# Reshaping a nanobody against a phosducin domain-containing protein

The target is a phosducin domain-containing protein from land plants: MREATRVVRFGSVVPISGSDFVREVSQAPADVWVVVLLYKDGIQECGILLGCLEELARRYPATKFVKIISTDCIPNYPDRNLPTVLVYNNSAVKATYLGLHQFGLRKCTPEAVALALCQSDPVLT

The starting binder is a 113-residue nanobody: QVQLQESGGGLVQPGGSLRLSCAASGTLVSRRVLGWYRQAPGKERELVASILTARAINYAESVEGRFTISRDNVKNTLYLQMNSLKPEDTAMYYCRDILLDSWGQGTQVTVSS

Backbone model:
Amino acid sequence: MREATRVVRFGSVVPISGSDFVREVSQAPADVWVVVLLYKDGIQECGILLGCLEELARRYPATKFVKIISTDCIPNYPDRNLPTVLVYNNSAVKATYLGLHQFGLRKCTPEAVALALCQSDPVLT
Amino acid sequence: QVQLQESGGGLVQPGGSLRLSCAASGTLVSRRVLGWYRQAPGKERELVASILTARAINYAESVEGRFTISRDNVKNTLYLQMNSLKPEDTAMYYCRDILLDSWGQGTQVTVSS
């Protein structure tokens, strides 16, 4: 394996539209992990998770973080499932997290989110 | 390349049932966000049902309680069970990988009154 050069590619949670999804997520390079937040404004738990993801995006700039209004991503997506996180790589969903509780029963922190995201895959490397 | 092939459409009386199938190749149905869309003549395609996980299934209001989306990971196939069919369900039905913007060719469902 080639020695990995640190690559500073991203650094924030980028808002995208439904029309951007294929370009920004599905067609991301094969060596890029994409964390997709489905959200809506006004849902407190979405704001909590977004705050954690913004910190992780800053810490791990080689990972692509995007946010999309849930119904722009999946028509009629129910608010009950929000926040939802999709982990994408190689044009495939590698993991799905429904609800803030997936990231911690008592407190959602950037560290708890990072642990959950990296449970099975090298999402934050 | 992701390829989706629908089957199971046909002519049915009001109140009847059909099961649509969408066979996938080039991908696993378990790794996709899949849905069924329909298009009646002169109308835009509309989402009928989507499945993200077994616990994240969404239906259009017009079909909730009558239609059931599911997938069979062994057969690599997405299904739409349609019960209590109505004339307004008449449409071309399409399987879609929602997030890759990949569509099948469609299967016609006609509910005659």

The site combines helix residues such as the target's Phe21 and Ser26, a loop running from Ile74 to Pro78, and strand residues including Leu86, Tyr88, Val93, Thr96 and Leu98. All three of the nanobody's binding loops, or CDRs, reach it. Numbering is sequential along each chain, with no antibody scheme.

Every structure and binding effect here is computed, not measured. Each round is compared with the baseline, the best design so far.

## CDR2 and CDR3

Round 1 puts isoleucine in place of Leu52 and asparagine in place of Thr53. On this prediction, the pair would make binding stronger. Ile52 keeps leucine's contacts with the target's Tyr77, Leu86 and Thr96 and adds Ile74. Asn53 only grazes Thr96, where threonine packed, and the binder's Leu99 loses the target's Cys73. Isoleucine may fit this greasy patch better, though neither swap is tested alone. Both enter the baseline.

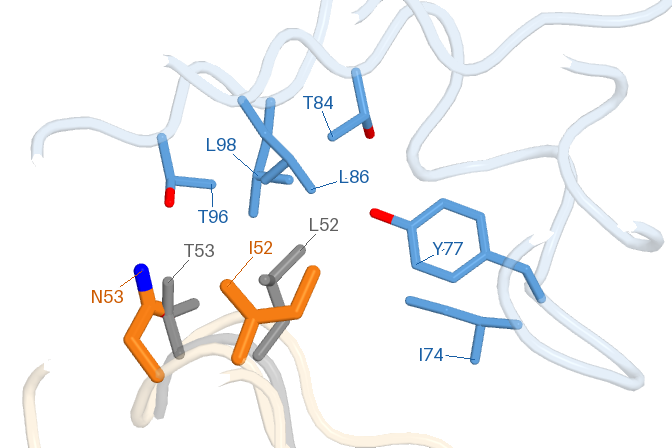
Ile52 and Asn53 near the target's Ile74, Tyr77, Leu86 and Thr96, with old side chains gray, new ones orange and target residues blue. Here and below, any dashes link polar atoms that lie close in one sampled model; only those that persist from model to model count as bonds in the text.

Round 2 tries phenylalanine in place of Ile98 and arginine in place of Leu100. Should these swaps be made, recognition of the target is expected to deteriorate sharply. The old side chains only brushed the target, Ile98 at Cys73 and Leu100 at Val22 and Ser26. The variant has no reliable bound structure, so the cause stays open.

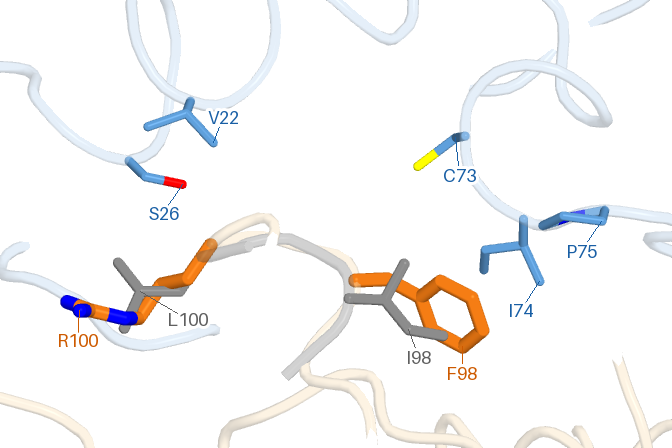
Phe98 and Arg100 with the target's Val22, Ser26 and Cys73.

Round 3 is valine in place of Leu99: a probable impairment, by the computation. Leucine packs against the target's Phe21 and Tyr88 and hydrogen-bonds to Ser26 through its backbone. Valine keeps only Phe21, although the binder's Ile98 picks up the target's Ile74. The shorter side chain seems unable to span the two aromatic rings.

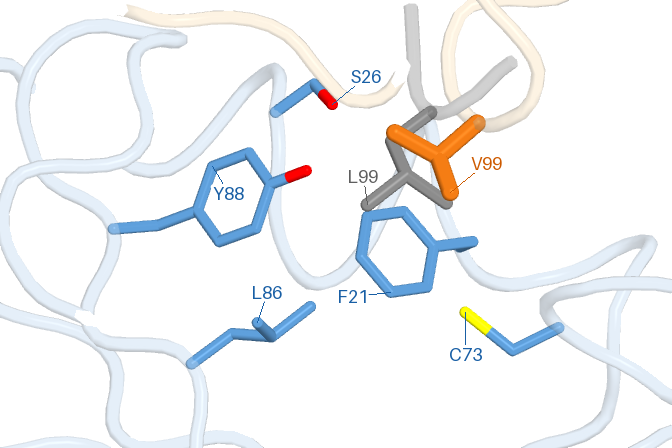
Valine in place of Leu99, beside the target's Phe21, Ser26 and Tyr88.

Round 4 brings isoleucine in place of Val33 and leucine in place of Ile52. The predicted effect on binding is essentially null. Position 33 trades the target's Ile74 for Leu86 and Val93, while position 52 gives up Leu86 and Thr96. The binder's Leu99 regains Cys73 but loses its bond to Ser26. Gains and losses may cancel, and the baseline stands.

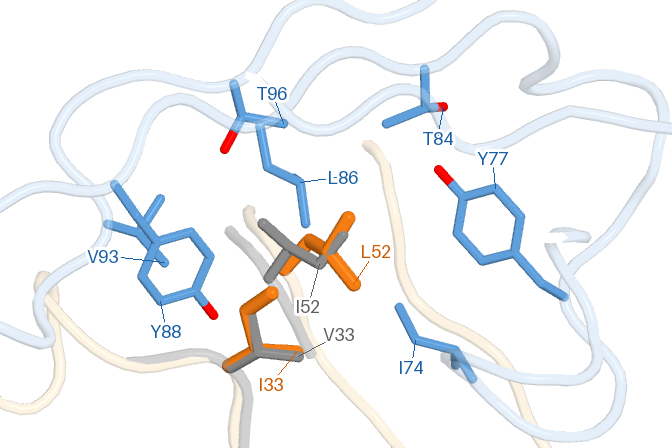
Ile33 and Leu52 among the target's Ile74, Tyr77, Leu86 and Val93.

Round 5 puts phenylalanine in place of Ile52 and glycine in place of Leu100. I'd call the pair a heavy loser for predicted binding, and no dependable complex emerges. A ring could crowd the patch that isoleucine fills around the target's Tyr77 and Leu86, or glycine could loosen CDR3.

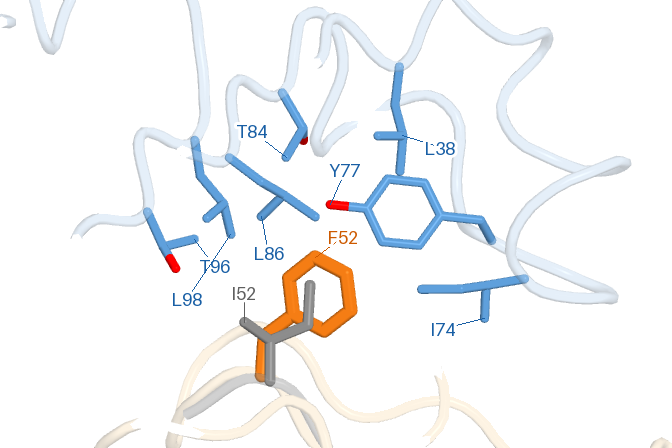
Phenylalanine in place of Ile52, near the target's Ile74, Tyr77 and Leu86.

## CDR1 and the strand at Val93

Round 6 tries isoleucine in place of Arg31 and methionine in place of Ile98. For this variant, computed affinity declines steeply. Arg31 had rested on the target's Ala92 and made a backbone-to-backbone hydrogen bond with Val93, despite the nearby positive charge of Lys94. With the docking now uncertain, neither swap can be singled out.

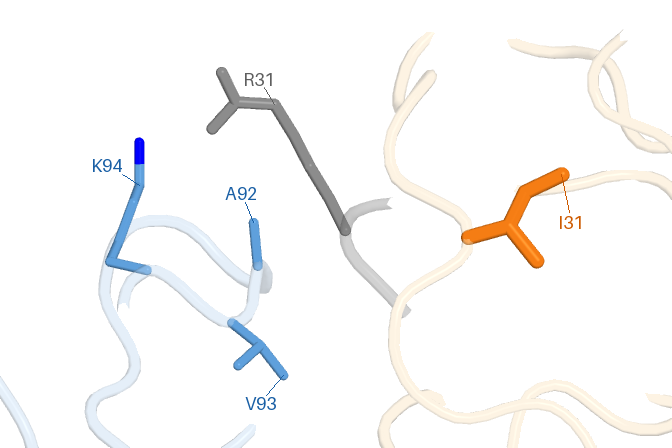
Ile31 laid onto the earlier design's pose, beside the target's Ala92, Val93 and Lys94.

Round 7 puts alanine in place of Arg32. On this prediction, it would make binding much stronger. Arginine donated a hydrogen bond to the backbone of the target's Ser91, while alanine makes no lasting contact. However, the binder's Arg31 no longer sits close to the target's Lys94. Relief of that repulsion, with less positive charge on the loop, plausibly outweighs the lost bond. Ala32 joins the baseline.

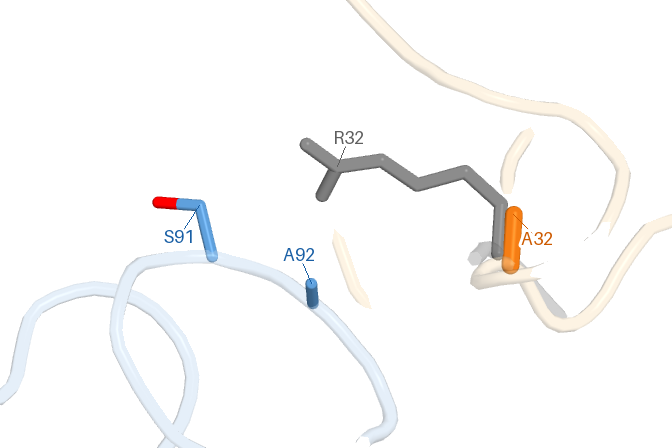
Alanine in place of Arg32, near the target's Ser91 and Ala92.

## Around the target's Ile74

Round 8 uses valine in place of Ile52 and arginine in place of Leu100. Should both be made, modelled recognition of the target will improve. Valine only skims the patch where isoleucine packed, and arginine, like leucine, lightly touches the target's Val22, Ser26, Tyr88 and Ser91. The contacts don't explain the gain. Both swaps are carried forward.

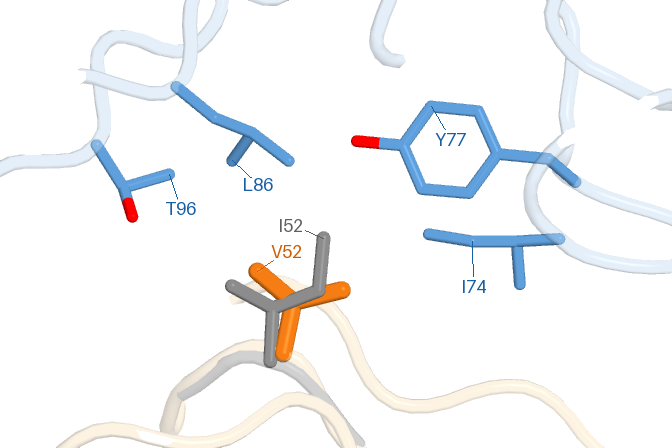
Valine in place of Ile52, facing the target's Ile74, Tyr77, Leu86 and Thr96.

Round 9 is glycine in place of Ser50: probably a severe impairment, the prediction says. Serine's light touch on the target's Ile74 disappears, although the binder's Asn58 gains a hydrogen bond to the backbone of the target's Pro75. Serine may help hold CDR2 in shape, which flexible glycine would do poorly.

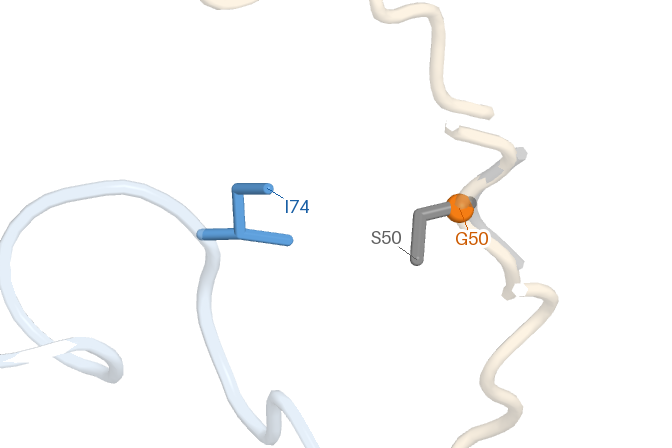
Glycine in place of Ser50, next to the target's Ile74.

Round 10 tries aspartate in place of Ser50. Its computed effect on binding is strongly unfavorable. Aspartate grazes the target's Ile74 and Pro75, and the binder's Leu47 gains packing against Asn76. A charge beside nonpolar residues is probably costly. Taken with glycine, this suggests the position needs a small, neutral side chain.

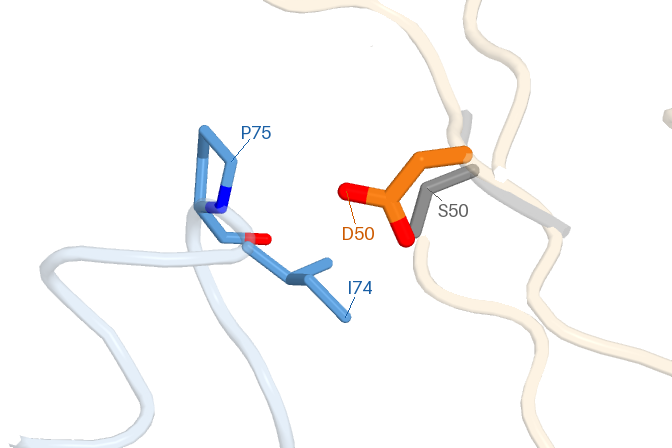
Aspartate in place of Ser50, by the target's Ile74 and Pro75.

## The strand from Ala92 to Leu98

Round 11 tests isoleucine in place of Arg31 on its own. I'd call it a big loser for modelled binding. Arginine's contacts with the target's Ala92 and Val93 give way to a complex that cannot be placed with confidence. This swap could therefore have been enough to sink round 6.

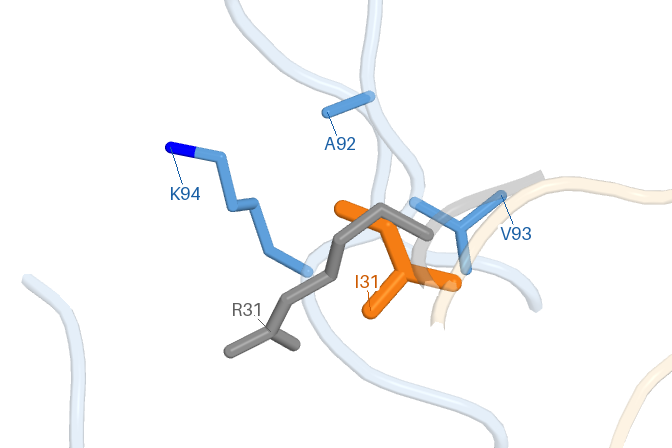
Isoleucine in place of Arg31, overlaid on the earlier design's pose by the target's Ala92, Val93 and Lys94.

Round 12 puts tryptophan in place of Arg31. Predicted affinity declines sharply. Tryptophan keeps both the packing on the target's Ala92 and the backbone bond to Val93, so the contacts offer no explanation. Since isoleucine also fares badly, this spot may prefer a flexible, polar side chain to a hydrophobic one.

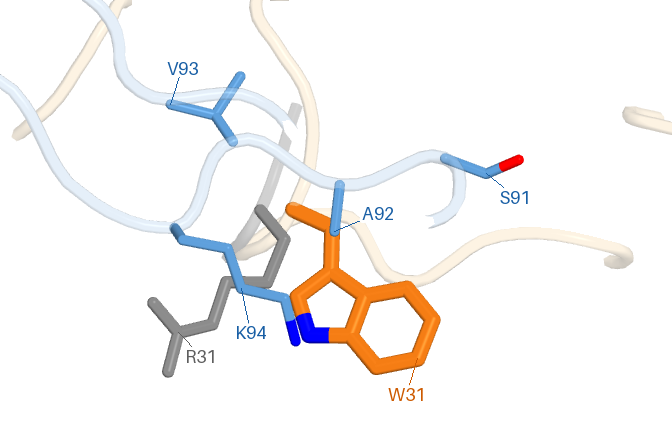
Tryptophan in place of Arg31, along the target's Ser91 to Lys94.

Round 13 combines isoleucine in place of Arg55 with glycine in place of Asp101. On this prediction, they would make binding much weaker. Ile55 packs on the target's Leu98, which arginine only brushed, and Gly101 stays in faint contact with Val22. The binder's Arg31 loses its packing on Ala92, perhaps signalling a shift that either swap could cause.

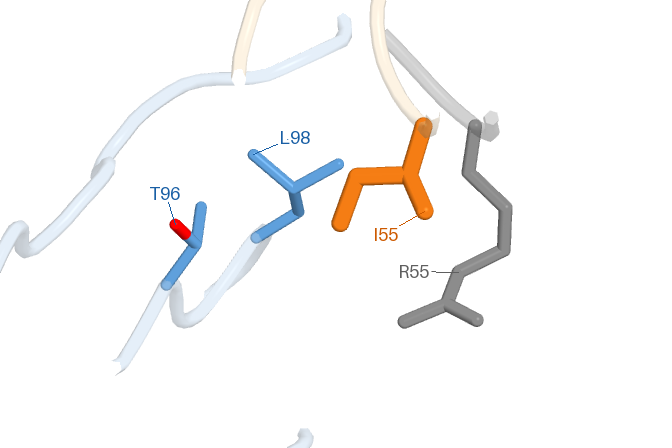
Isoleucine in place of Arg55, near the target's Thr96 and Leu98.

## The helices and the rim of the site

Round 14 tries arginine in place of the binder's Ile98. Should it be made, recognition is expected to deteriorate badly. Isoleucine hardly touched the target's Cys73, yet arginine leaves no credible bound structure. Phenylalanine and methionine here also belonged to poor variants, so isoleucine's compact shape may support CDR3.

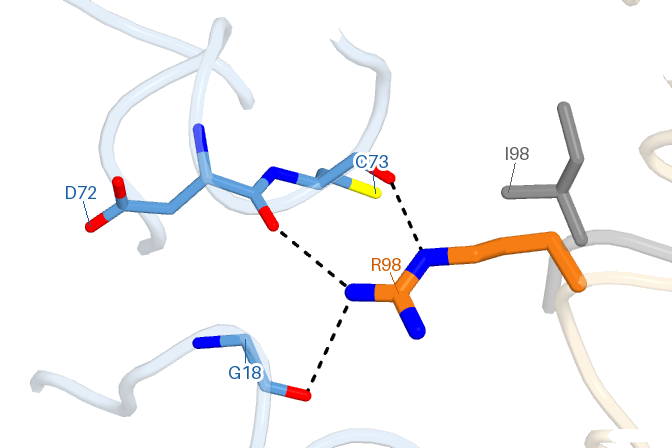
Arginine in place of Ile98, with the target's Gly18, Asp72 and Cys73.

Round 15 is valine in place of Asn58 with glutamine in place of Asp101: a probable major impairment in the model. Valine packs on the target's Asn76, Tyr77 and Pro78, but cannot make asparagine's hydrogen bond to the Asn76 backbone. Glutamine adds a bond to the target's Gly18 backbone and packs on Val22. The lost bond or aspartate's lost charge may matter more than these additions.

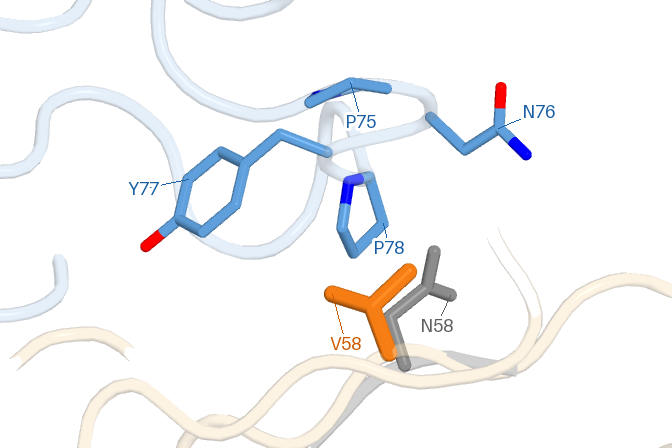
Valine in place of Asn58, against the target's Pro75 to Pro78.

Round 16 pairs tryptophan in place of Arg31 with glutamine in place of Ile57. The computed effect on binding is very unfavorable. Trp31 again preserves the contacts with the target's Ala92 and Val93, while Gln57 loses isoleucine's slight contact with Arg80. Tryptophan alone was already costly, so this says little about glutamine.

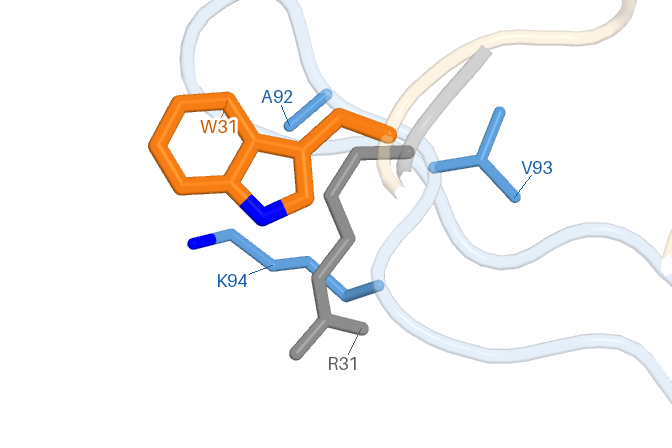
Tryptophan in place of Arg31, beside the target's Ala92, Val93 and Lys94.

Round 17 puts tyrosine in place of Arg100. I'd call it a loser for predicted binding, by a wide margin. Tyrosine packs on the target's Ser91, replacing arginine's scattered light contacts. The binder's Arg31 also comes close to the target's Lys94 again, possibly restoring the repulsion relieved in round 7.

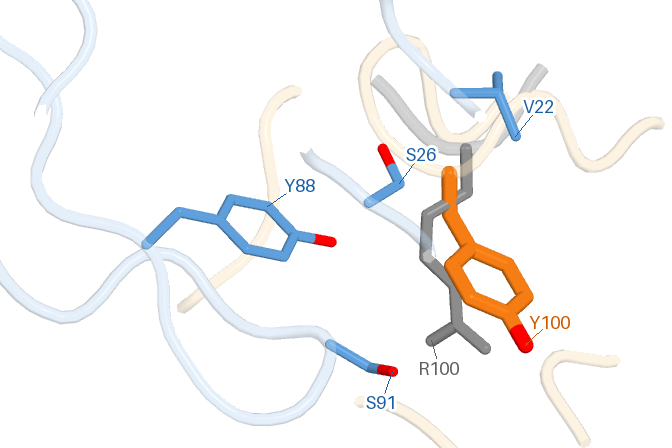
Tyrosine in place of Arg100, among the target's Val22, Ser26, Tyr88 and Ser91.

Round 18 tries methionine in place of Val52 and tyrosine in place of Ala56. Modelled affinity declines steeply, with no trustworthy complex to inspect. Valine sat lightly by the target's Tyr77 and Leu86, and alanine packed against Leu98. Both replacements are larger, so crowding is a reasonable guess.

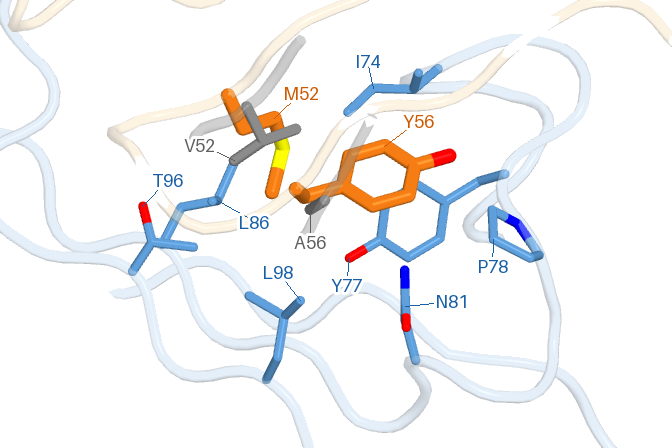
Met52 and Tyr56 near the target's Tyr77, Leu86, Thr96 and Leu98.

## What this target wants

The best design is the round 8 baseline, carrying Ala32, Val52, Asn53 and Arg100: QVQLQESGGGLVQPGGSLRLSCAASGTLVSRAVLGWYRQAPGKERELVASIVNARAINYAESVEGRFTISRDNVKNTLYLQMNSLKPEDTAMYYCRDILRDSWGQGTQVTVSS

Its interface is confidently modelled, and its predicted binding is far better than the starting design's.

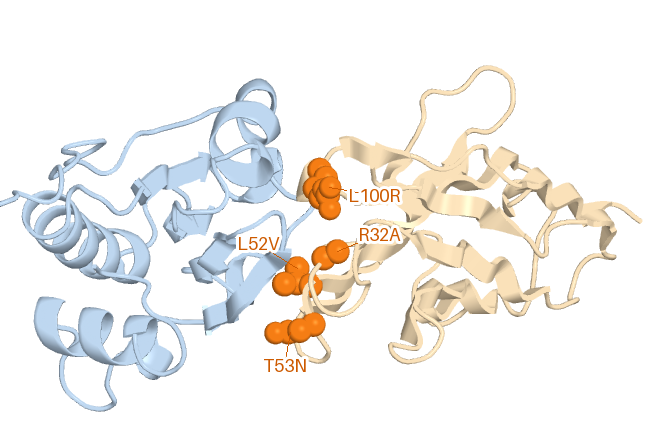
The final complex, target pale blue and binder pale orange, with side chains that differ from the start as orange spheres.

The predictions favor hydrophobic packing held in place by a few hydrogen bonds. The binder's Leu99 needs enough reach for the target's Phe21 and Tyr88, and its backbone bonds to Ser26. Arg31 rests on the target's Ala92 and pairs backbones with Val93, doing best beside a small, uncharged residue at 32. Polar Asn58 bonds to the target's Asn76 backbone and packs on Pro78. The binder's aliphatic Val33, Leu47 and Ala56 cover the target's Ile74, Pro75 and Leu98, respectively.

They also favor keeping the binder's Ser50 and Ile98, however little these touch the target, and a modest aliphatic side chain at 52. They disfavor hydrophobic replacements at 31, glycine or aspartate at 50, arginine at 98, tyrosine at 100 and, apparently, positive charge near the target's Lys94. Bulk at 52 or 56 and swaps of Asp101 look risky, though these appear only in combinations.